# Substitutions in an antibody Fv against an HPt domain protein

Target, an HPt domain-containing protein from Planctomycetota: MEFNINPNHQQQPTNRLVSTYSGDPEIHDLVVEFVREMPHRVRLANEAFMRGDRLRLQFWAHQMHGGAGGYGFLEISKKAAILEKTISTNQPLENIFQALLVVTNLCERASAN

Starting Fv: VH: QVQLQQSGPELVKPGASVKISCKASGYTFTDYYISWVKQRPGEGPEWIGRIVPELGATSSTGKFKDKATLTADKSSNTAYIHLSSLTSEDSAVYFCARWDPDNYREYWGQGTTLTVSS VL: DIQMTQSPASLSASVGEAVTITCRLSENVYNNLAWYQQKQGKSPQLLVYRASNLAEGVPSRFSGSGSGTQFSLKINSLQPEDFGTYYCQHDYSLPITFGGGTKLEIK

Backbone model:
Amino acid sequence: MEFNINPNHQQQPTNRLVSTYSGDPEIHDLVVEFVREMPHRVRLANEAFMRGDRLRLQFWAHQMHGGAGGYGFLEISKKAAILEKTISTNQPLENIFQALLVVTNLCERASAN
Amino acid sequence: QVQLQQSGPELVKPGASVKISCKASGYTFTDYYISWVKQRPGEGPEWIGRIVPELGATSSTGKFKDKATLTADKSSNTAYIHLSSLTSEDSAVYFCARWDPDNYREYWGQGTTLTVSS
Amino acid sequence: DIQMTQSPASLSASVGEAVTITCRLSENVYNNLAWYQQKQGKSPQLLVYRASNLAEGVPSRFSGSGSGTQFSLKINSLQPEDFGTYYCQHDYSLPITFGGGTKLEIK
């Protein structure tokens, strides 16, 4: 299997998904760090999908489901749970892809502000 | 009304290259990946690979790694397969397809016949 | 790669008869198995998805069954328009593979 990324993929999102903890001084640095990691997390998820690696993608979804809410991204957590379930119920690759797109779109819109 | 419209038939000499297009309409192009399928006369379909148009990312079987390059142009909603170093074994009908299991539908291009002839 | 063995490779039957085509796979694909009909010169057309669900517009004389590694397509009361080639295909893992096909000829 061969995998590559189009170099023009890095377009800015048109609307931001702002953390519910924006402005919380106790955890703001953690939210900033979480958002900074998001492009890399999205890349890992897409790579797992393109390789057909269901187990790695399920683990990725599980981590986002369990963790994103703690950084103020409940919608990301919710959609990651749907992705995780889609994989664990052995749905076709296209169904997994559709659920993944929803999660990664939110991830790309995430903002600490 | 989802449509996948492929470019017309190709007659080429061995050693040449060819690029087959698949223009998508009737849906959000970046929401679905496009698969490419080869079918030689008298044989079953054979999956070549897929492209995720949003990412430009591809996956393909090892058999086609050095034979086929998949690309997509988001501005024209068009996917492409580029076939290189053509031989008679590449003579086939090539299809693009988009799968949508949630709507009980699958959309295929009409096929592009490639003939590699001396 | 998941190997798919489709049988029989060819089949002759009369209008009104019932036929069964089978597909055996080397690995478990759960219910991620589709059946296609292909007419000469045309693209494959989806008949059955997820093992047993009829695609839109497919007559009820078609039915799919099975799970895991063994699947069947049954056509009850064959009609003249049913001749063609039938393929099974899985969409569980990469690469996606098709069966070798069953050519159905109507007597």

The site spans the target's N-terminal segment, a helical patch around Phe49 and Met50, and the stretch from Asn90 onward. Binder residues carry VH or VL, unprefixed residues are the target's, and numbering is sequential along each chain. All structures and binding outcomes are computed predictions, not measurements. Each candidate is built on the baseline, the best design so far.

## VH V52L/L55I, VL Y30F

Applied to the starting Fv, these substitutions are predicted to be detrimental to binding. VH Leu52 adds contact with Asn46, and VL Phe30 still rests against Asn90. However, VH Ile55 lacks leucine's backbone hydrogen bond to Asn6, and VH Asp31 loses its own to Gln98. The added packing may not repay those bonds.

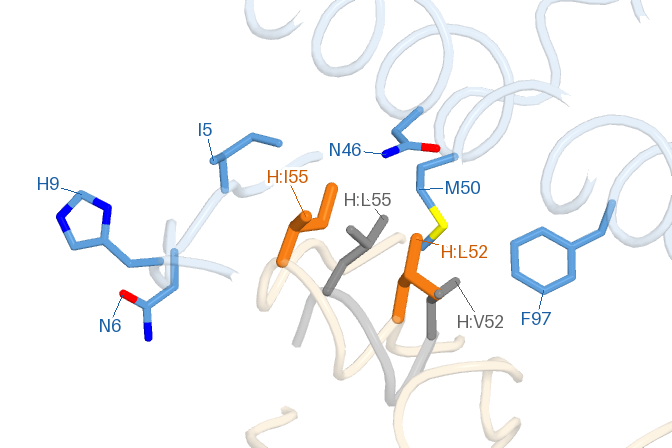
VH V52L/L55I near target Asn6, Asn46 and Met50, with old side chains gray, new ones orange and target residues blue. Throughout, dashed lines are the polar contacts of just the one model drawn; the discussion ignores those that don't recur across predictions.

## VH T58Y, VL N32E/L94Y

Following these changes, the Fv is expected to bind far less tightly, and no reliable pose emerges. In the baseline, VL Leu94 nestles among Met1, Gly52 and Leu93, while VL Asn32 hydrogen-bonds to the Asn90 backbone. Tyrosine may fit the first site poorly, and glutamate cannot replace an amide as a donor.

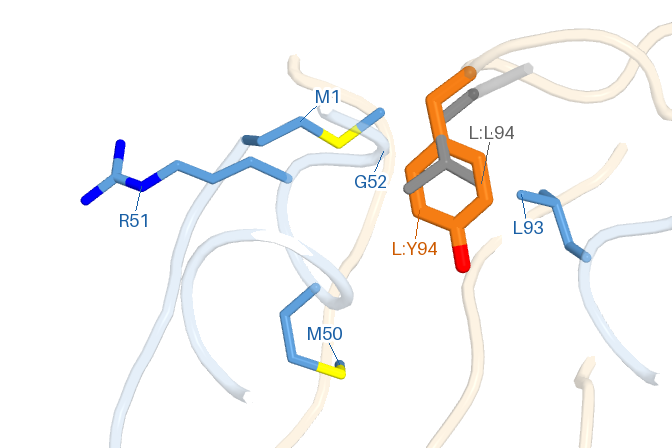
VL L94Y overlaid on the baseline pose, near target Met1, Gly52 and Leu93.

## VH Y33S/G56S/A57G, VL Y92F

Predicted affinity stands above that of the baseline. VH Ser33 trades aromatic packing against Phe49, Glu94 and Phe97 for side-chain and backbone hydrogen bonds to Glu94, whose carboxylate plausibly suits a small hydroxyl donor. VH Gly57 gives up alanine's packing, but VH Ser56 pairs with the Asn6 backbone and VH Leu55 reaches Met50. VL Phe92 keeps its hold on Arg54 and adds Asn90. The whole set carries forward.

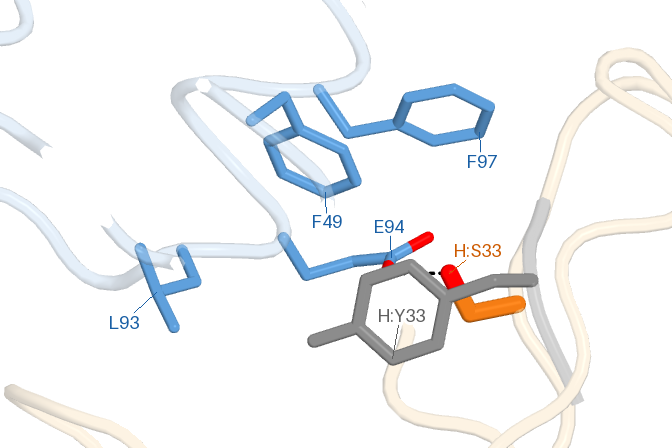
VH Y33S beside target Phe49, Glu94 and Phe97.

## VL N31T/D91Y/F92M/S93V

This set is predicted to be strongly detrimental. The candidate cannot be placed reliably, so its contacts are unknown. Baseline VL Asp91 lies against Pro92, and VL Phe92 against Arg54 and Asn90. Reshaping both side chains may spoil the fit of CDR-L3.

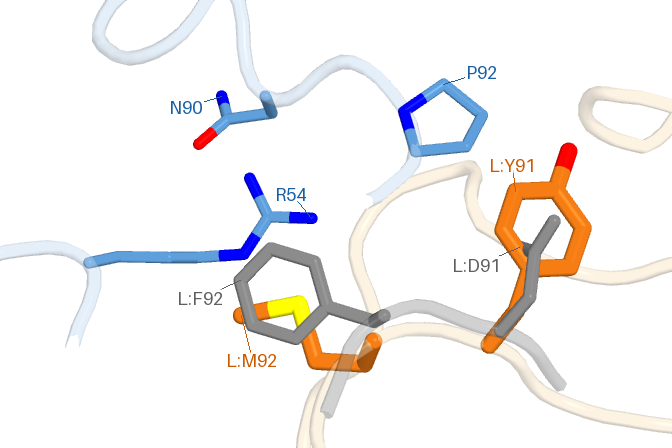
VL D91Y/F92M overlaid on the baseline pose, near target Arg54, Asn90 and Pro92.

## VH V52Y/G57S/T58M, VL R50S

With these substitutions, modelled binding becomes much weaker. VH Tyr52 reaches Phe49 while VH Arg50 loses its hydrogen bond and packing there, suggesting competition for space. VH Ser57 touches Met50, but the backbone bonds from VH positions 56 and 58 to Asn6 and Asn4 disappear. The short VL Ser50 no longer reaches Pro92.

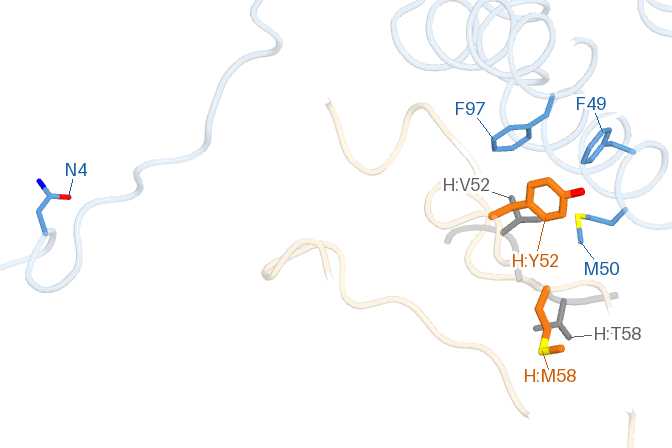
VH V52Y/T58M with target Asn4, Phe49, Met50 and Phe97.

## VH L55F, VL N32Y/F92I

Computed affinity falls far below the baseline, with no dependable pose. VH Leu55 normally fits against Asn46, Met50 and Phe97, where a rigid ring may be awkward. The VL substitutions also remove the amide and the ring that engage Asn90.

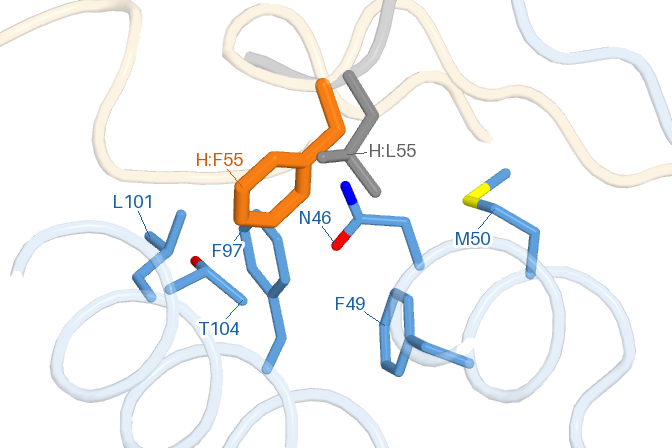
VH L55F overlaid on the baseline pose, near target Asn46, Met50 and Phe97.

## VH V52D/P101Y, VL L94Y

These changes are predicted to harm binding severely, and the placement is uncertain. Aspartate would put a charge where VH Val52 meets nonpolar Met50 and Phe97, a likely penalty. The tyrosines could also disturb the fit of VH Pro101 against Glu94 and Asn95, and of VL Leu94 against Met1.

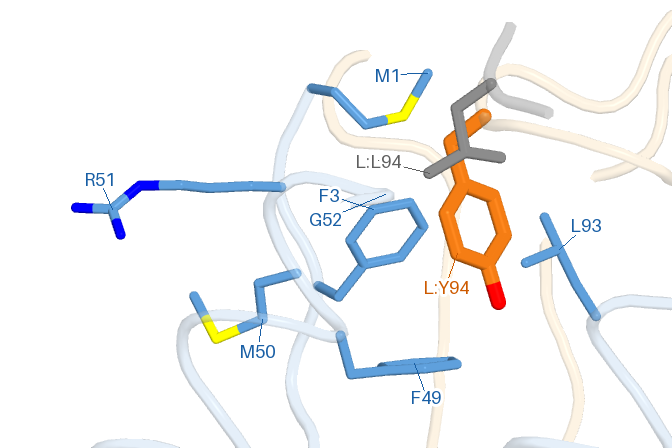
VL L94Y with target Met1, Gly52 and Leu93.

## VH S33D/G57E, VL N31S

Following this set, the Fv is expected to bind less tightly, in a different pose. VH Asp33 loses serine's hydrogen bonds to Glu94, plausibly because the carboxylates repel. VH Glu57 only grazes Gln58, and VL Ser31 finds no lasting partner.

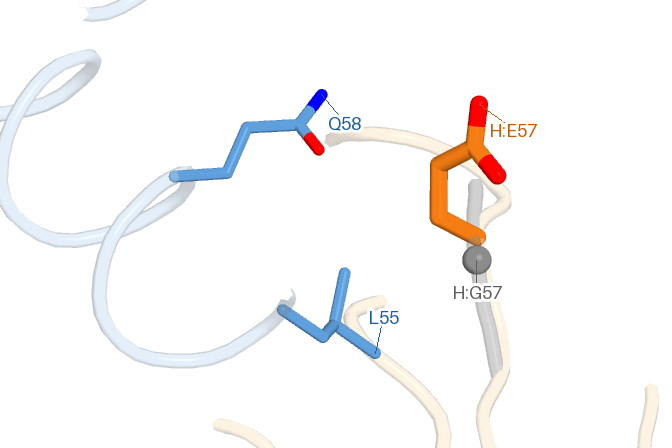
VH G57E near target Leu55 and Gln58, with the baseline binder overlaid on the candidate's pose.

## VH D31Y/Y32D, VL L94M

Predicted affinity lies far below the baseline. VH Tyr31 keeps the backbone bond to Gln98 and adds Val102, VH Asp32 only brushes Gln98, and VL Met94 loses Gly52. The pose slides toward Leu101, separating VH Arg50 from Phe49 and VH Val52 from Met50. The new packing apparently cannot replace these central contacts.

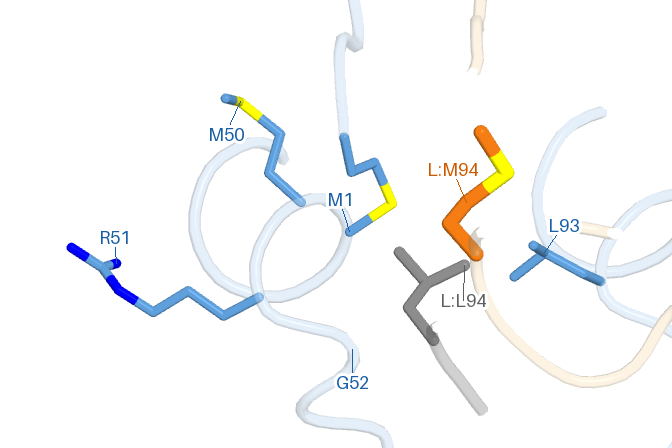
VL L94M with target Met1, Gly52 and Leu93.

## VH V52F, VL N31D/N32L

This combination is predicted to be highly unfavorable and yields no trustworthy pose. Phenylalanine may be too large for the place VH Val52 occupies against Met50 and Phe97. The VL Leu32 side chain also cannot hydrogen-bond to the Asn90 backbone.

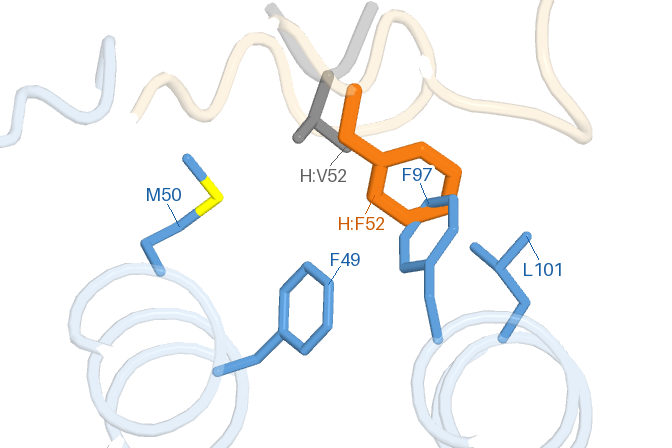
VH V52F overlaid on the baseline pose, near target Phe49, Met50 and Phe97.

## VH T30M/S33Y/R50Q, VL F92Y

After these substitutions, much weaker binding is expected, and the pose is unresolved. Both tyrosines are accommodated in the starting Fv, which casts suspicion on VH R50Q, since glutamine may fall short of the Phe49 backbone. Its effect is not isolated, however.

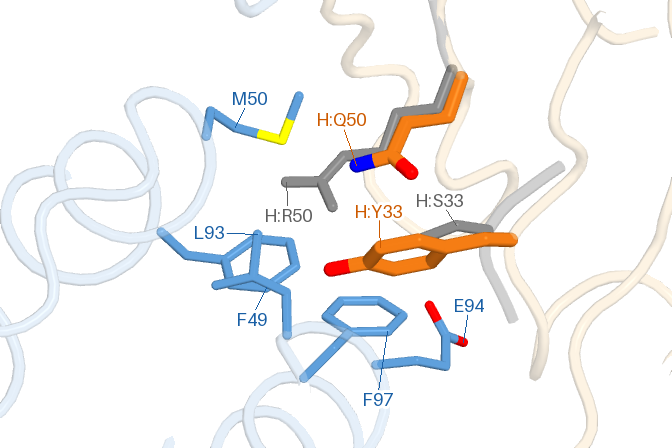
VH S33Y/R50Q overlaid on the baseline pose, near target Phe49, Glu94 and Phe97.

## VH D31W/Y32N, VL R50S/F92E

Modelled affinity drops far below the baseline. Without a credible pose, the cause stays open. The VL changes replace side chains that cover Pro92, Arg54 and Asn90, and a short serine and a flexible glutamate may not reproduce that packing.

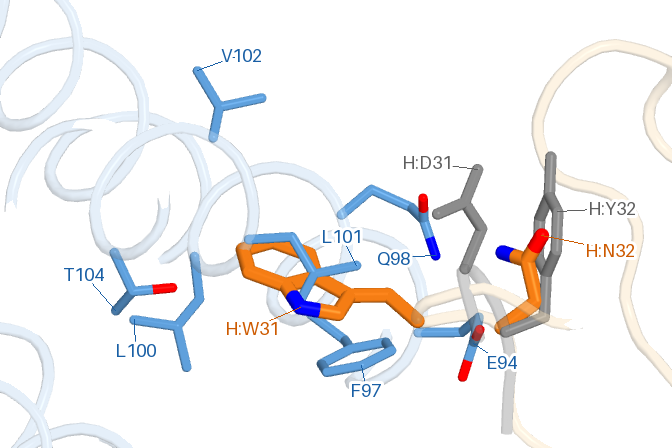
VH D31W/Y32N overlaid on the baseline pose, near target Glu94, Gln98 and Leu101.

## VH Y32E/T58K, VL Y30K/L94I

Applied to the baseline, this set is predicted to be very detrimental. VH Lys58 preserves the backbone bond to Asn4, but VL Lys30 only skims Asn90, and VL Ile94 exchanges Gly52 and Leu93 for Phe49. The pose shifts, again pulling VH Arg50 off Phe49 and VH Val52 off Met50, which may explain the loss.

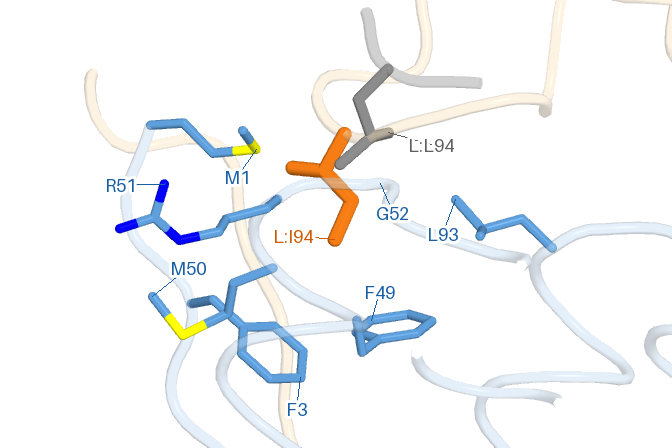
VL L94I with target Met1, Phe49, Gly52 and Leu93.

## VH D31R/E54R, VL R50M

Following these changes, the Fv is predicted to bind more tightly. VH Arg54 gives up glutamate's hydrogen bond to Gln11, but lies along Phe97 and Leu101 and forms a salt bridge with Glu108. Arginine's long stem and charged tip seem suited to a nonpolar patch bordered by an acid. VH Arg31 adds a side-chain hydrogen bond to Gln98, and VL Met50 covers Gln91 as well as Pro92. Hydrogen bonds also appear from VH Trp99 to Asn95 and from the VL Asp91 backbone to target Arg54. The substitutions share the credit and carry forward.

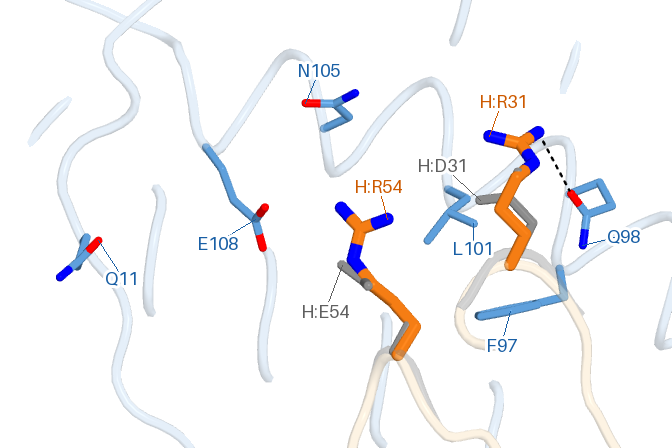
VH D31R/E54R with target Gln11, Gln98, Leu101 and Glu108.

## VH S33L/W99Y, VL F92Y

Computed affinity stands below the updated baseline. VH Leu33 contacts Phe49, Glu94 and Phe97 but lacks serine's hydrogen bond. VH Tyr99 loses the bond to Asn95, VH Arg50 loses its bond to Phe49, and VL Tyr92 leaves Asn90. Packing again seems a poor exchange for hydrogen bonds.

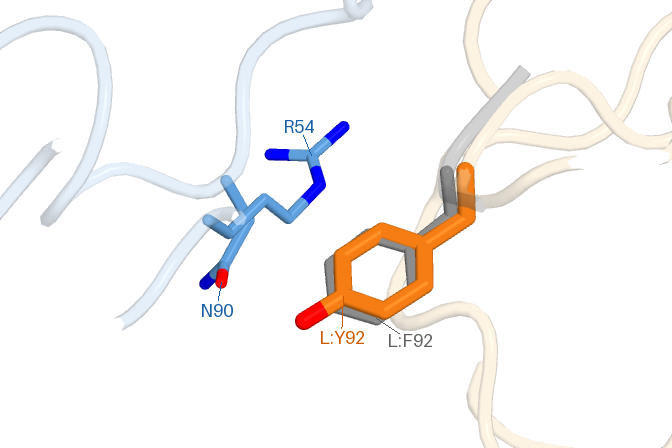
VL F92Y beside target Arg54 and Asn90.

## VH S33Y/R50T/V52I/T58L

These substitutions are predicted to weaken binding greatly. VH Thr50 loses arginine's hold on Phe49 and its salt bridge to Glu94, while VH Tyr33 touches Glu94 without hydrogen-bonding. VH Ile52 moves from Met50 and Phe97 to Phe49, and VH Leu58 loses the Asn4 backbone bond. The shifted pose also brings VL Asp91 near Glu94, a probable repulsion.

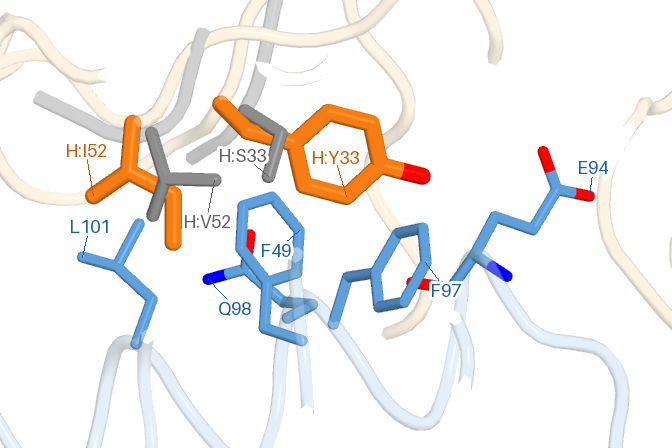
VH S33Y/V52I near target Phe49, Glu94 and Phe97, with the baseline binder overlaid on the candidate's pose.

## The resulting Fv

The best design combines VH D31R/Y33S/E54R/G56S/A57G with VL R50M/Y92F. Its interface is confidently modelled, and its predicted binding is far better than that of the starting Fv.

Final sequence: VH: QVQLQQSGPELVKPGASVKISCKASGYTFTRYSISWVKQRPGEGPEWIGRIVPRLSGTSSTGKFKDKATLTADKSSNTAYIHLSSLTSEDSAVYFCARWDPDNYREYWGQGTTLTVSS VL: DIQMTQSPASLSASVGEAVTITCRLSENVYNNLAWYQQKQGKSPQLLVYMASNLAEGVPSRFSGSGSGTQFSLKINSLQPEDFGTYYCQHDFSLPITFGGGTKLEIK

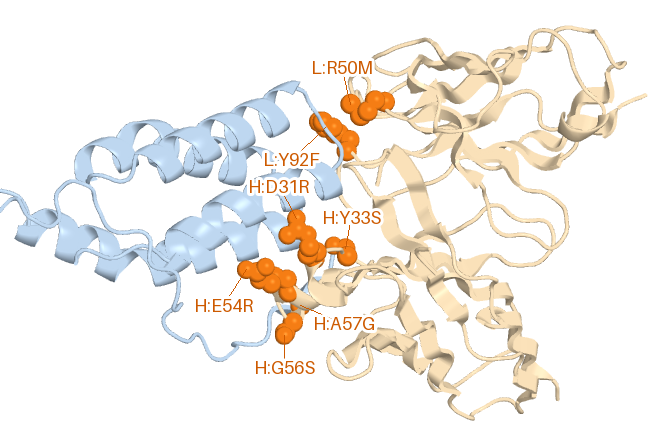
The whole complex, with the target pale blue, the binder pale orange and side chains that differ from the start as orange spheres.

## What this target wants

Every substitution is tested alongside others, so preferences at single positions are inferences. At the center, the predictions favor polar partners for Glu94: a small hydroxyl at VH Ser33 and a long cation at VH Arg50, which also holds the Phe49 backbone. Met50 and Phe97 suit the aliphatic VH Val52 and VH Leu55. Along the helix, VH Trp99, VH Arg31 and VH Arg54 supply donors or positive charge to Asn95, Gln98 and Glu108, respectively. The backbone at VH positions 56, 58 and 60 pairs with the target's N-terminal segment.

Around Asn90 to Pro92, the predictions favor an amide at VL Asn32 and packing from VL Tyr30, VL Met50 and VL Phe92. VL Leu94 fits beside Met1, Gly52 and Leu93.

They disfavor combinations that replace VH Arg50, VH Val52, VL Asn32 or VL Leu94, put bulk or negative charge at VH position 33, or gain packing at the cost of backbone hydrogen bonds.